Client: The target is a phage protein from Clostridia: MREVPRPLTEEEREWLRQALSLLSTGEYLGGGRWVDAETGQVLPLDPPIDPEPYLAQIERLQVVDMCRCGDPGCHTVRFQHYRPGKSVALVHTNTLDGRQLIVFVDEETELLTELEVI

The starting minibinder is: GLEEARRELDELREELERLRERGRMSENSFQLSYNLVNRIQRIIEREQSEEIRRIAFTDVEGLKRLINKNELPPQLIAFALLDIYQEIRDKARQ

Predicted starting complex, target first:
């Protein structure tokens, strides 16, 4: 998988869908639920976000760069919309195998810029 | 250098464990934070760049100080670590 630009693999598409589905639940940044130790109240940390504007982008994404850090668990790809210094985390969650799943977006354009599994 | 950054990362992991044990940090937030600390450490050990190691030391020391002073809500620790990780990762990719 060293040739870029390329379309996303099906696994990469599945990771994006999994991550973006959390936007509507409020659980997209760090698990979402916080139990107040004093009151026992369970609170979502973040407001729900409509995932459709981001999901609609998936079919047009191209991978233009991939991380070559050598870490065997790392799968990090950059999309064509990446601009240095403009990416912010949109989703930060866990995968089932214990790695973290991070989706980045450009804070100004709202276009998806990176997918990281680490 | 590397030993100083390693020490700060070790101390940060210990503080994260204390937060979890005291019920101040959810298991999910703990796992995200702990994984990021481990990832930062792997980068500074693999990259033999004094600049990267100095950034890691400075930023981790600052974060640890905020946590110790109870000035950062525990649910925001993972965000702070993500910012540090992103900076170090981007420097390592230059």
């Amino acid at each position: 998988m060293r040739e870029v630009p390329r379309p996303l693999t099906e696994e990469e598409r599945e990771w994006l869908r999994q991550a973006l589905s959390l936007l509507s639940t409020g659980e997209y940044l760090g698990g979402g639920r916080w139990v107040d130790a004093e009151t026992g109240q369970v609170l979502p940390l973040d407001p729900p976000i409509d995932p459709e504007p981001y999901l609609a982008q998936i079919e047009r994404l191209q991978v233009v760069d991939m991380c070559r850090c050598g870490d065997p668990g790392c799968h990090t790809v950059r999309f064509q919309h990446y601009r240095p210094g403009k990416s912010v985390a949109l989703v930060h969650t866990n995968t089932l195998d214990g790695r973290q799943l991070i989706v980045f977006v450009d804070e100004e354009t709202e276009l998806l810029t990176e997918l990281e599994v680490i | 250098g590397l030993e100083e950054a390693r020490r700060e990362l070790d101390e940060l992991r210990e503080e994260l464990e204390r937060l979890r044990e005291r019920g101040r940090m959810s298991e999910n937030s703990f796992q995200l934070s702990y994984n990021l600390v481990n990832r930062i450490q792997r980068i500074i050990e693999r990259e033999q760049s004094e600049e990267i190691r100095r950034i890691a030391f400075t930023d981790v020391e600052g974060l640890k100080r905020l946590i110790n002073k109870n000035e950062l809500p525990p649910q925001l620790i993972a965000f702070a670590l993500l910012d540090i990780y992103q900076e170090i990762r981007d420097k390592a990719r230059q």

Consultant: Every structure and binding outcome here is computed rather than measured.

Client: What is your verdict on changing the binder's asparagine 28 to serine and leucine 82 to asparagine: help, hindrance or neither?

Consultant: A predicted hindrance. These replacements sit in helices 2 and 4, but neither the starting design nor the mutant docks convincingly, so contacts cannot explain it.

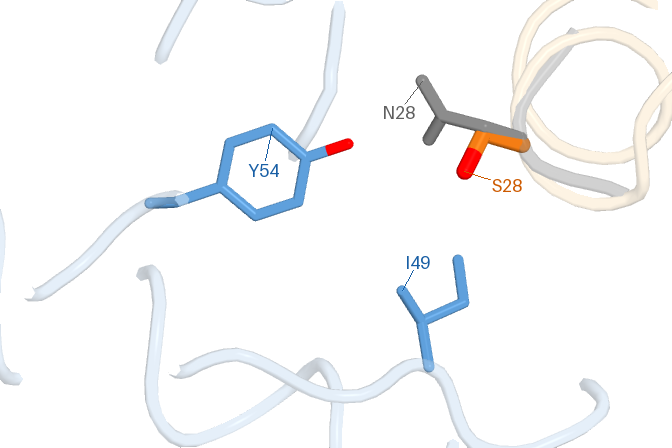
Asparagine 28 to serine near target Ile49 and Tyr54, old binder overlaid on the new pose; close-ups show old side chains gray, new ones orange and target residues blue. Only one of the repeated predictions is pictured each time, with dashes for its possible hydrogen bonds; the description keeps to bonds found in a majority of the models.

Client: Do arginine 46 to threonine, leucine 82 to histidine and tyrosine 85 to glutamine favour binding?

Consultant: They are predicted to disfavour it. Again, no dependable pose shows why.

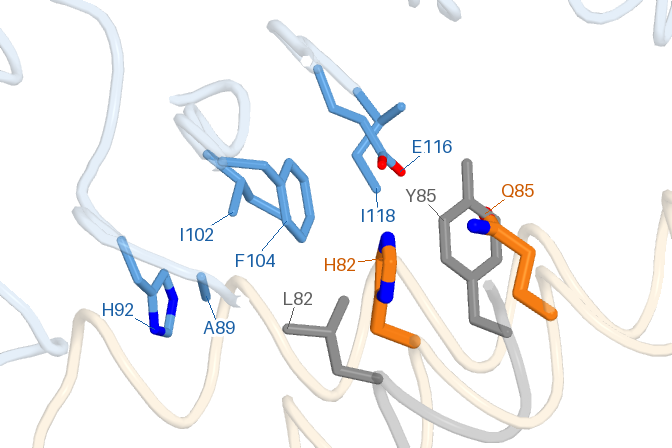
Leucine 82 to histidine and tyrosine 85 to glutamine, with target Ala89, His92, Ile102 and Glu116.

Client: With leucine 36 to alanine and tyrosine 85 to asparagine, does the mutant hold on more tightly?

Consultant: Seemingly not; its modelled grip loosens. Both side chains shrink, and the binder's placement stays uncertain.

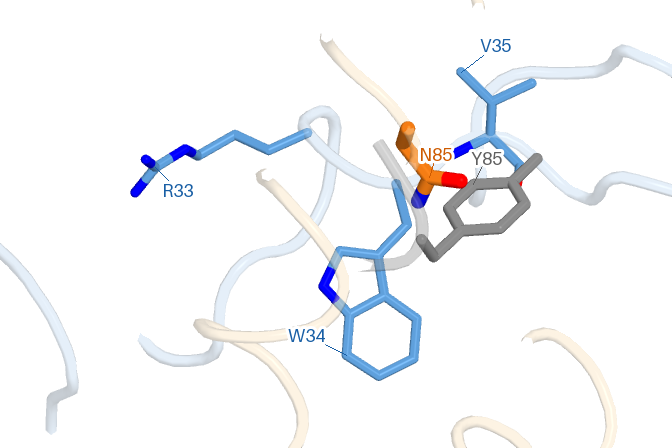
Tyrosine 85 to asparagine near target Arg33, Trp34 and Val35, old binder overlaid on the new pose.

Client: Do glutamine 75 to tryptophan, phenylalanine 79 to methionine and tyrosine 85 to lysine leave binding intact?

Consultant: No, they impair predicted binding. These helix 4 replacements yield no reliable contacts to interpret, and the starting design remains the baseline.

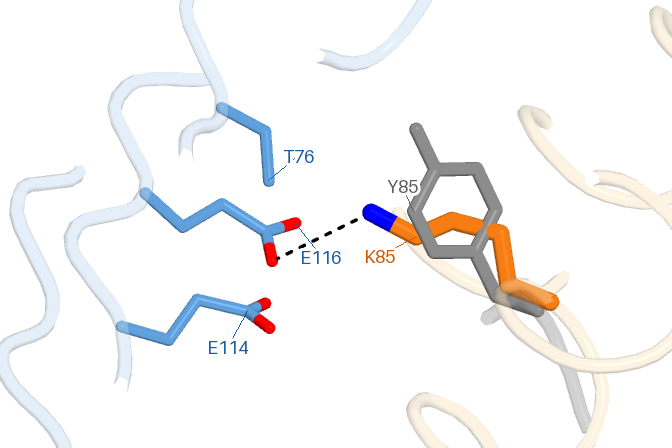
Tyrosine 85 to lysine near target Thr76, Glu114 and Glu116, old binder overlaid on the new pose.

Client: Are arginine 46 to lysine and phenylalanine 79 to tyrosine deleterious?

Consultant: No, they are predicted to be advantageous, and a credible pose emerges. The binder's Lys46 forms a salt bridge with target Asp71. Its Tyr79 rests against target Leu29 and hydrogen-bonds to target Asp46, using a hydroxyl that phenylalanine lacks. Either replacement could be responsible; both enter the baseline.

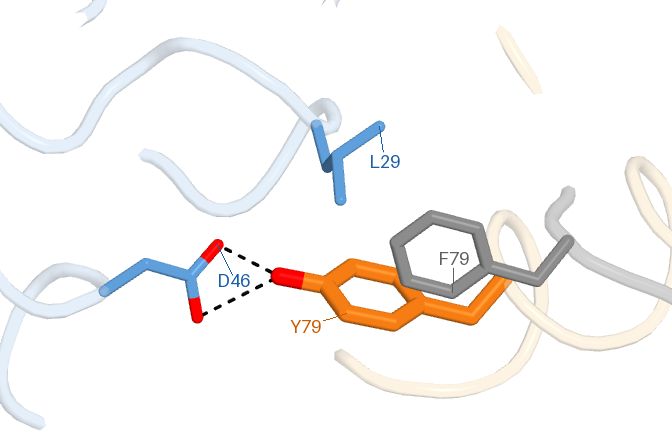
Phenylalanine 79 to tyrosine, with target Leu29 and Asp46.

Client: Which way does affinity move with alanine 78 to glutamine?

Consultant: Sharply upward, in the prediction. Alanine made no lasting contact from helix 4, whereas the longer, polar glutamine hydrogen-bonds to target His92. The binder repositions, bringing its Pro74 against target Trp34 and its Asp90 into a salt bridge with target Arg78, though its Tyr79 loses the bond to target Asp46. The new hydrogen bond plausibly anchors this arrangement, which becomes the baseline.

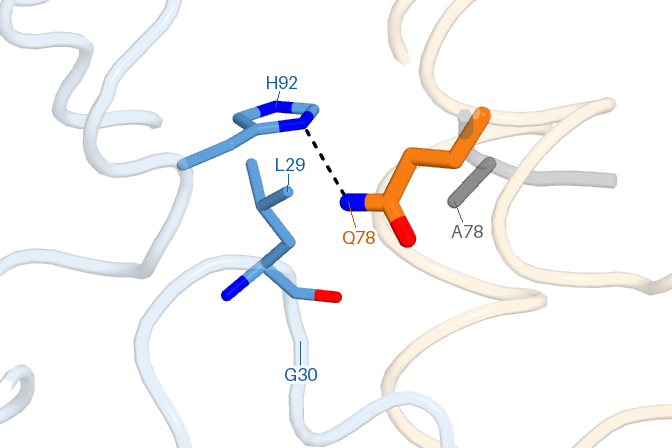
Alanine 78 to glutamine, with target Leu29, Gly30 and His92.

Client: Are arginine 24 to lysine, glutamine 75 to glutamate and arginine 89 to leucine a help or a hindrance?

Consultant: A major predicted hindrance, leaving no trustworthy pose. In the baseline, binder Arg24 touches target Trp34, binder Gln75 hydrogen-bonds to the target's Gly32 backbone, and binder Arg89 pairs with target Glu114 and Glu116. Leucine cannot form those salt bridges, though the blame may be shared.

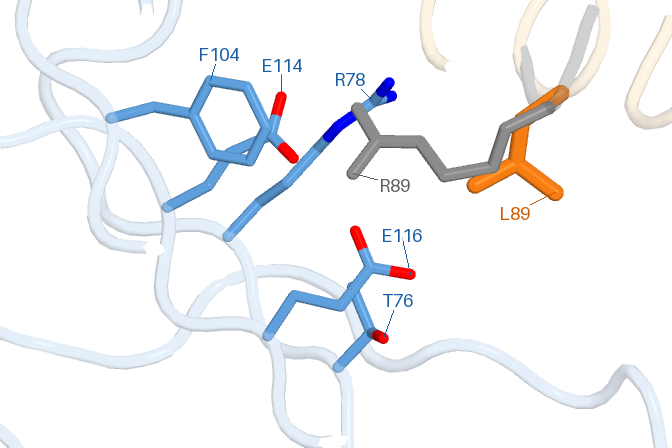
Arginine 89 to leucine, overlaid on the earlier pose, with target Arg78, Glu114 and Glu116.

Client: Do glycine 23 to asparagine and serine 26 to glutamate favour binding?

Consultant: They strongly disfavour it, as modelled. These binder loop positions previously only grazed the target. Glu26 gains a hydrogen bond to the target's Arg33 backbone, while Asn23 makes no stable contact. Elsewhere, binder Pro74 leaves target Trp34 and binder Arg93 loses its salt bridge to target Glu116, which may outweigh the gain.

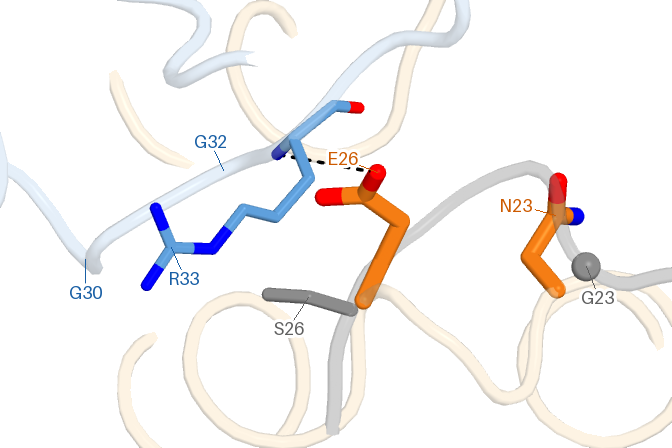
Serine 26 to glutamate and glycine 23 to asparagine, with target Gly30, Gly32 and Arg33.

Client: Do asparagine 28 to leucine and arginine 39 to lysine tighten the hold?

Consultant: Seemingly not; the predicted grip loosens greatly. In helix 2, Asn28 hydrogen-bonded to the target's Gly30 backbone and Asn94, and Arg39 paired with target Asp71. The mutant docks differently, with Leu28 against target Glu110 and Lys39 paired with target Asp46.

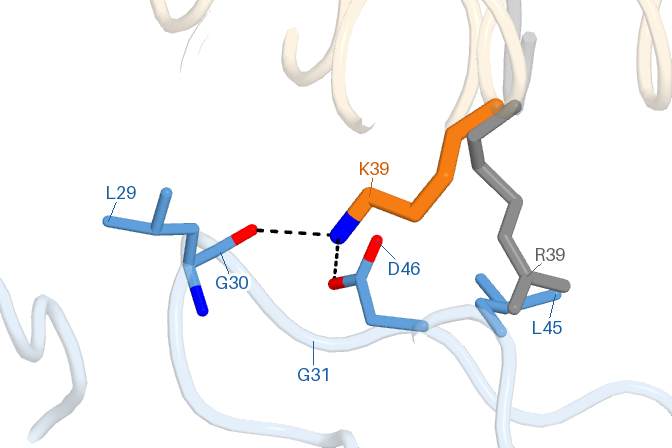
Arginine 39 to lysine near target Leu29, Leu45 and Asp46, old binder overlaid on the new pose.

Client: Does asparagine 28 to leucine alone leave binding intact?

Consultant: No, it severely impairs predicted binding. The binder again docks differently, with its Leu28 against target Glu110. Leucine's side chain cannot hydrogen-bond, so the asparagine's amide probably helps hold the baseline's orientation.

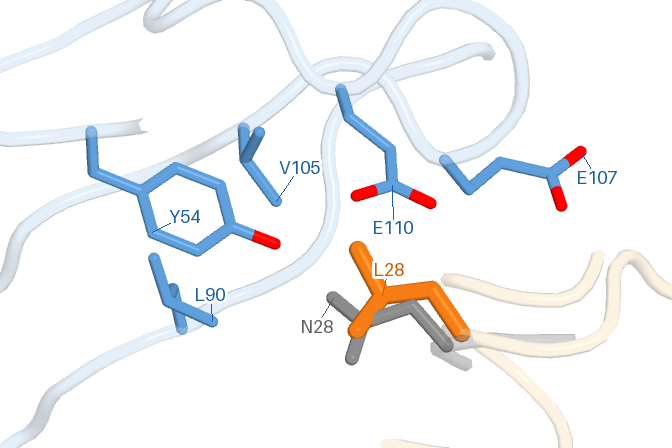
Asparagine 28 to leucine near target Tyr54, Leu90 and Glu110, old binder overlaid on the new pose.

Client: Are alanine 56 to valine and leucine 82 to serine deleterious?

Consultant: Yes, highly so in the prediction, with no settled pose. Binder Ala56, in helix 3, had no regular target contact, but Leu82 nestled against target Ala89, His92 and Ile102. Small, polar serine would cover that largely hydrophobic patch poorly, although valine could also disturb the binder's fold.

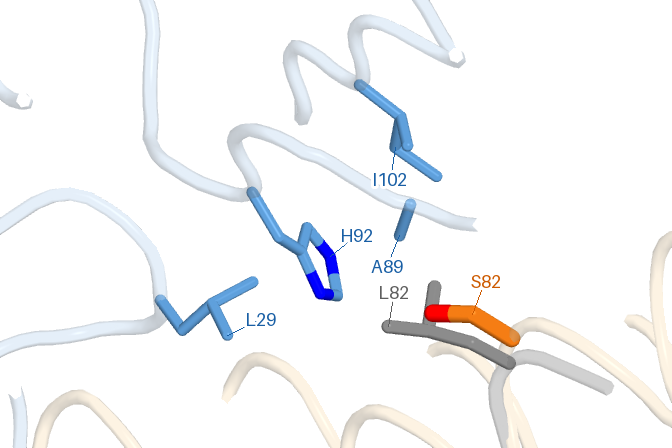
Leucine 82 to serine, with target Leu29, Ala89, His92 and Ile102.

Client: Where does affinity go with arginine 24 to tyrosine, leucine 82 to phenylalanine and arginine 89 to glutamate?

Consultant: Steeply downward, by prediction, and the docking becomes unreliable. Phenylalanine may crowd leucine's patch, glutamate would face the acidic target Glu114 and Glu116, and tyrosine replaces an arginine that touched target Trp34. Their effects cannot be separated.

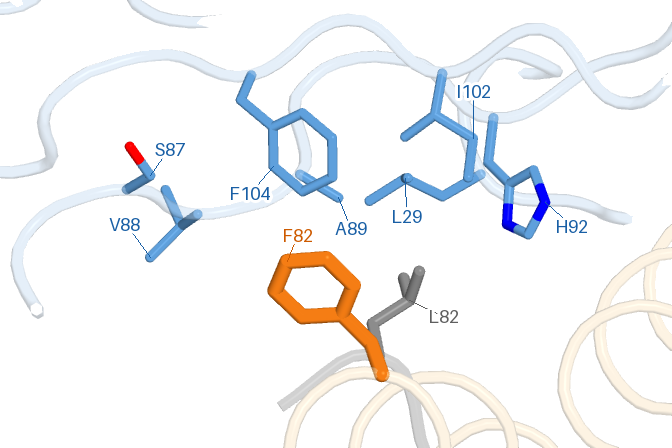
Leucine 82 to phenylalanine, with target Ala89, His92, Ile102 and Phe104.

Client: What is your verdict on arginine 39 to lysine, leucine 82 to glutamate and arginine 89 to tyrosine?

Consultant: A large predicted hindrance, without a convincing pose. Lysine keeps the charge that paired with target Asp71, but glutamate brings charge to the hydrophobic patch, and tyrosine removes the charge facing the target's glutamates. Any of them could contribute.

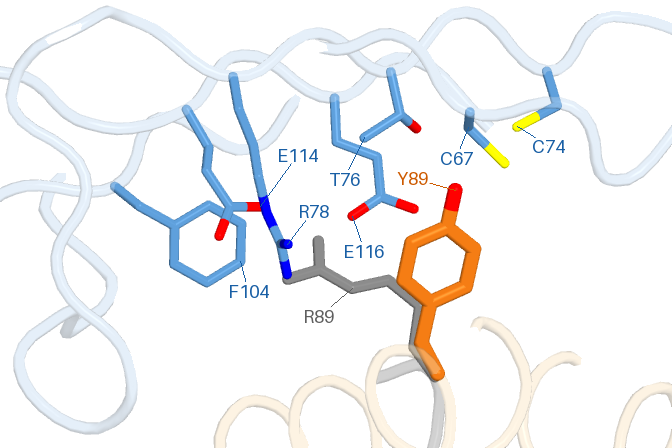
Arginine 89 to tyrosine, overlaid on the earlier pose, with target Arg78, Glu114 and Glu116.

Client: Do methionine 25 to isoleucine, arginine 39 to serine and glutamate 47 to tyrosine favour binding?

Consultant: They are predicted to favour it. Ser39 trades arginine's contacts with target Asp71 and Ile118 for a hydrogen bond to target Gln100. In the binder's loops, Ile25 loses methionine's faint touch on target Arg33 and Trp34, while Tyr47 newly brushes target Cys69. Binder Asn35 gains a backbone hydrogen bond with target Gln100, and binder Tyr79 regains its bond to target Asp46. No replacement earns sole credit; all join the baseline.

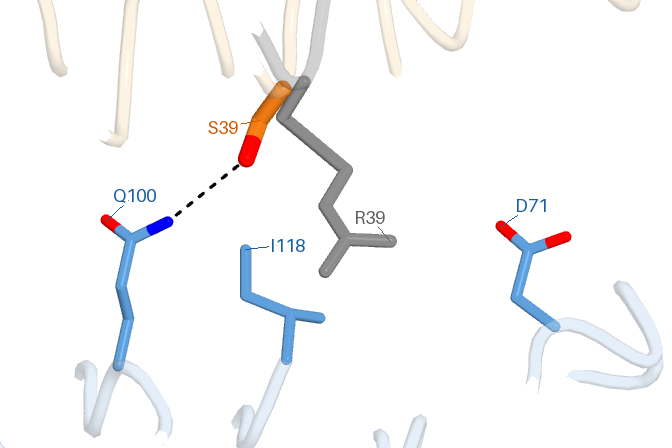
Arginine 39 to serine, with target Asp71, Gln100 and Ile118.

Client: Does arginine 89 to tyrosine alone give a tighter hold?

Consultant: Seemingly not; the computed grip loosens greatly. Tyrosine lies against target Cys67, Thr76 and Glu116, but forfeits the salt bridges to target Glu114 and Glu116. Binder Arg93 also loses its pairing with that Glu116. Positive charge here appears worth more than aromatic packing, despite the like charge of nearby target Arg78.

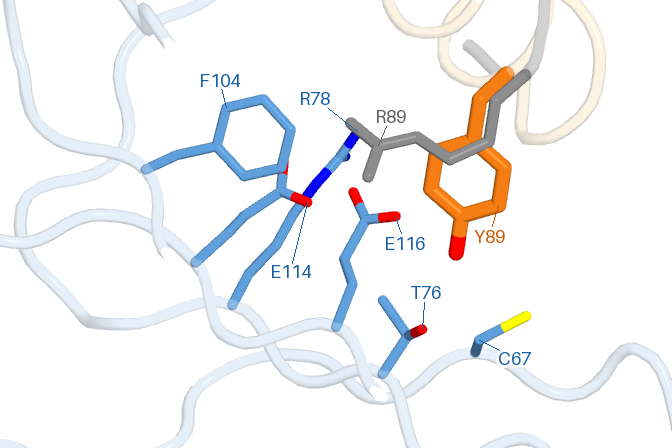
Arginine 89 to tyrosine, with target Cys67, Thr76, Glu114 and Glu116.

Client: Do arginine 24 to glutamate, glutamine 78 to alanine and glutamine 86 to methionine leave binding intact?

Consultant: No, predicted binding suffers badly, and the binder moves. Glu24 loses arginine's contact with target Val35. Ala78 touches target Leu29 but cannot hydrogen-bond to target His92. Met86 still meets target Phe104, without glutamine's bond to the target's Ser87 backbone. Undoing the earlier gain at position 78 is a likely contributor.

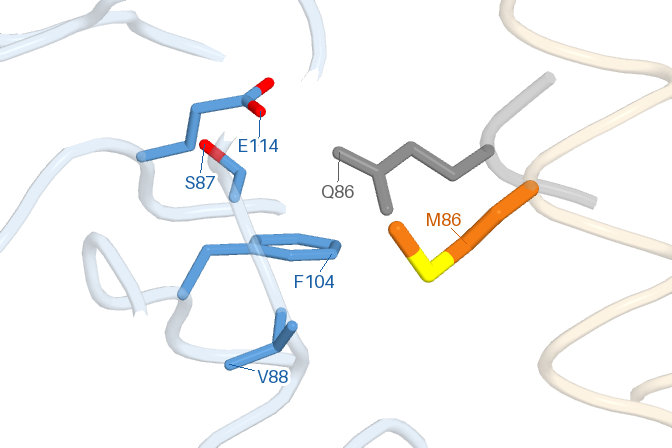
Glutamine 86 to methionine, with target Ser87, Val88, Phe104 and Glu114.

Client: Which design comes out best overall?

Consultant: The baseline carrying Ile25, Ser39, Lys46, Tyr47, Gln78 and Tyr79. It is predicted to bind far better than the start, with a confidently modelled interface: GLEEARRELDELREELERLRERGRISENSFQLSYNLVNSIQRIIEKYQSEEIRRIAFTDVEGLKRLINKNELPPQLIQYALLDIYQEIRDKARQ

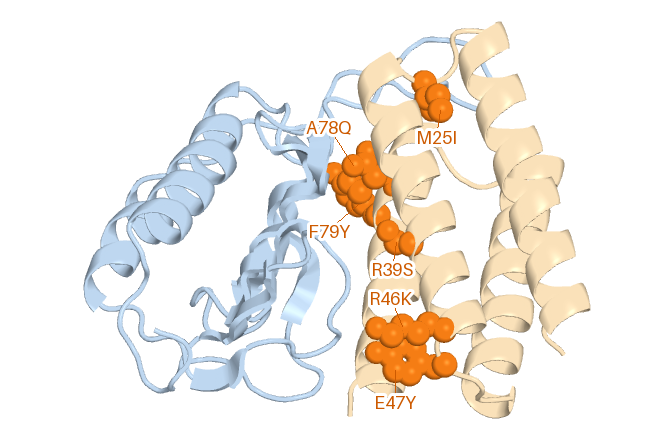
The final complex, target pale blue and binder pale orange, with side chains that differ from the start as orange spheres.

Client: What does this target want from a binder?

Consultant: The predictions favour an interface carried by binder helices 2 and 4. Single replacements support an amide at position 28 for the target's Gly30 backbone, glutamine at 78 for target His92, and a positive side chain at 89 for target Glu114 and Glu116.

Combined replacements suggest, less firmly, leucine at 82 for the patch around target Ile102, tyrosine at 79 for target Leu29 and Asp46, lysine at 46 for target Asp71, and serine at 39 for target Gln100. Binder Pro74 against target Trp34 and binder Arg93 beside target Glu116 also look worth preserving.

The predictions argue against trading the hydrogen bonds at 28 and 78 or the charge at 89 for hydrophobic contact and, more tentatively, against polar or bulkier side chains at 82.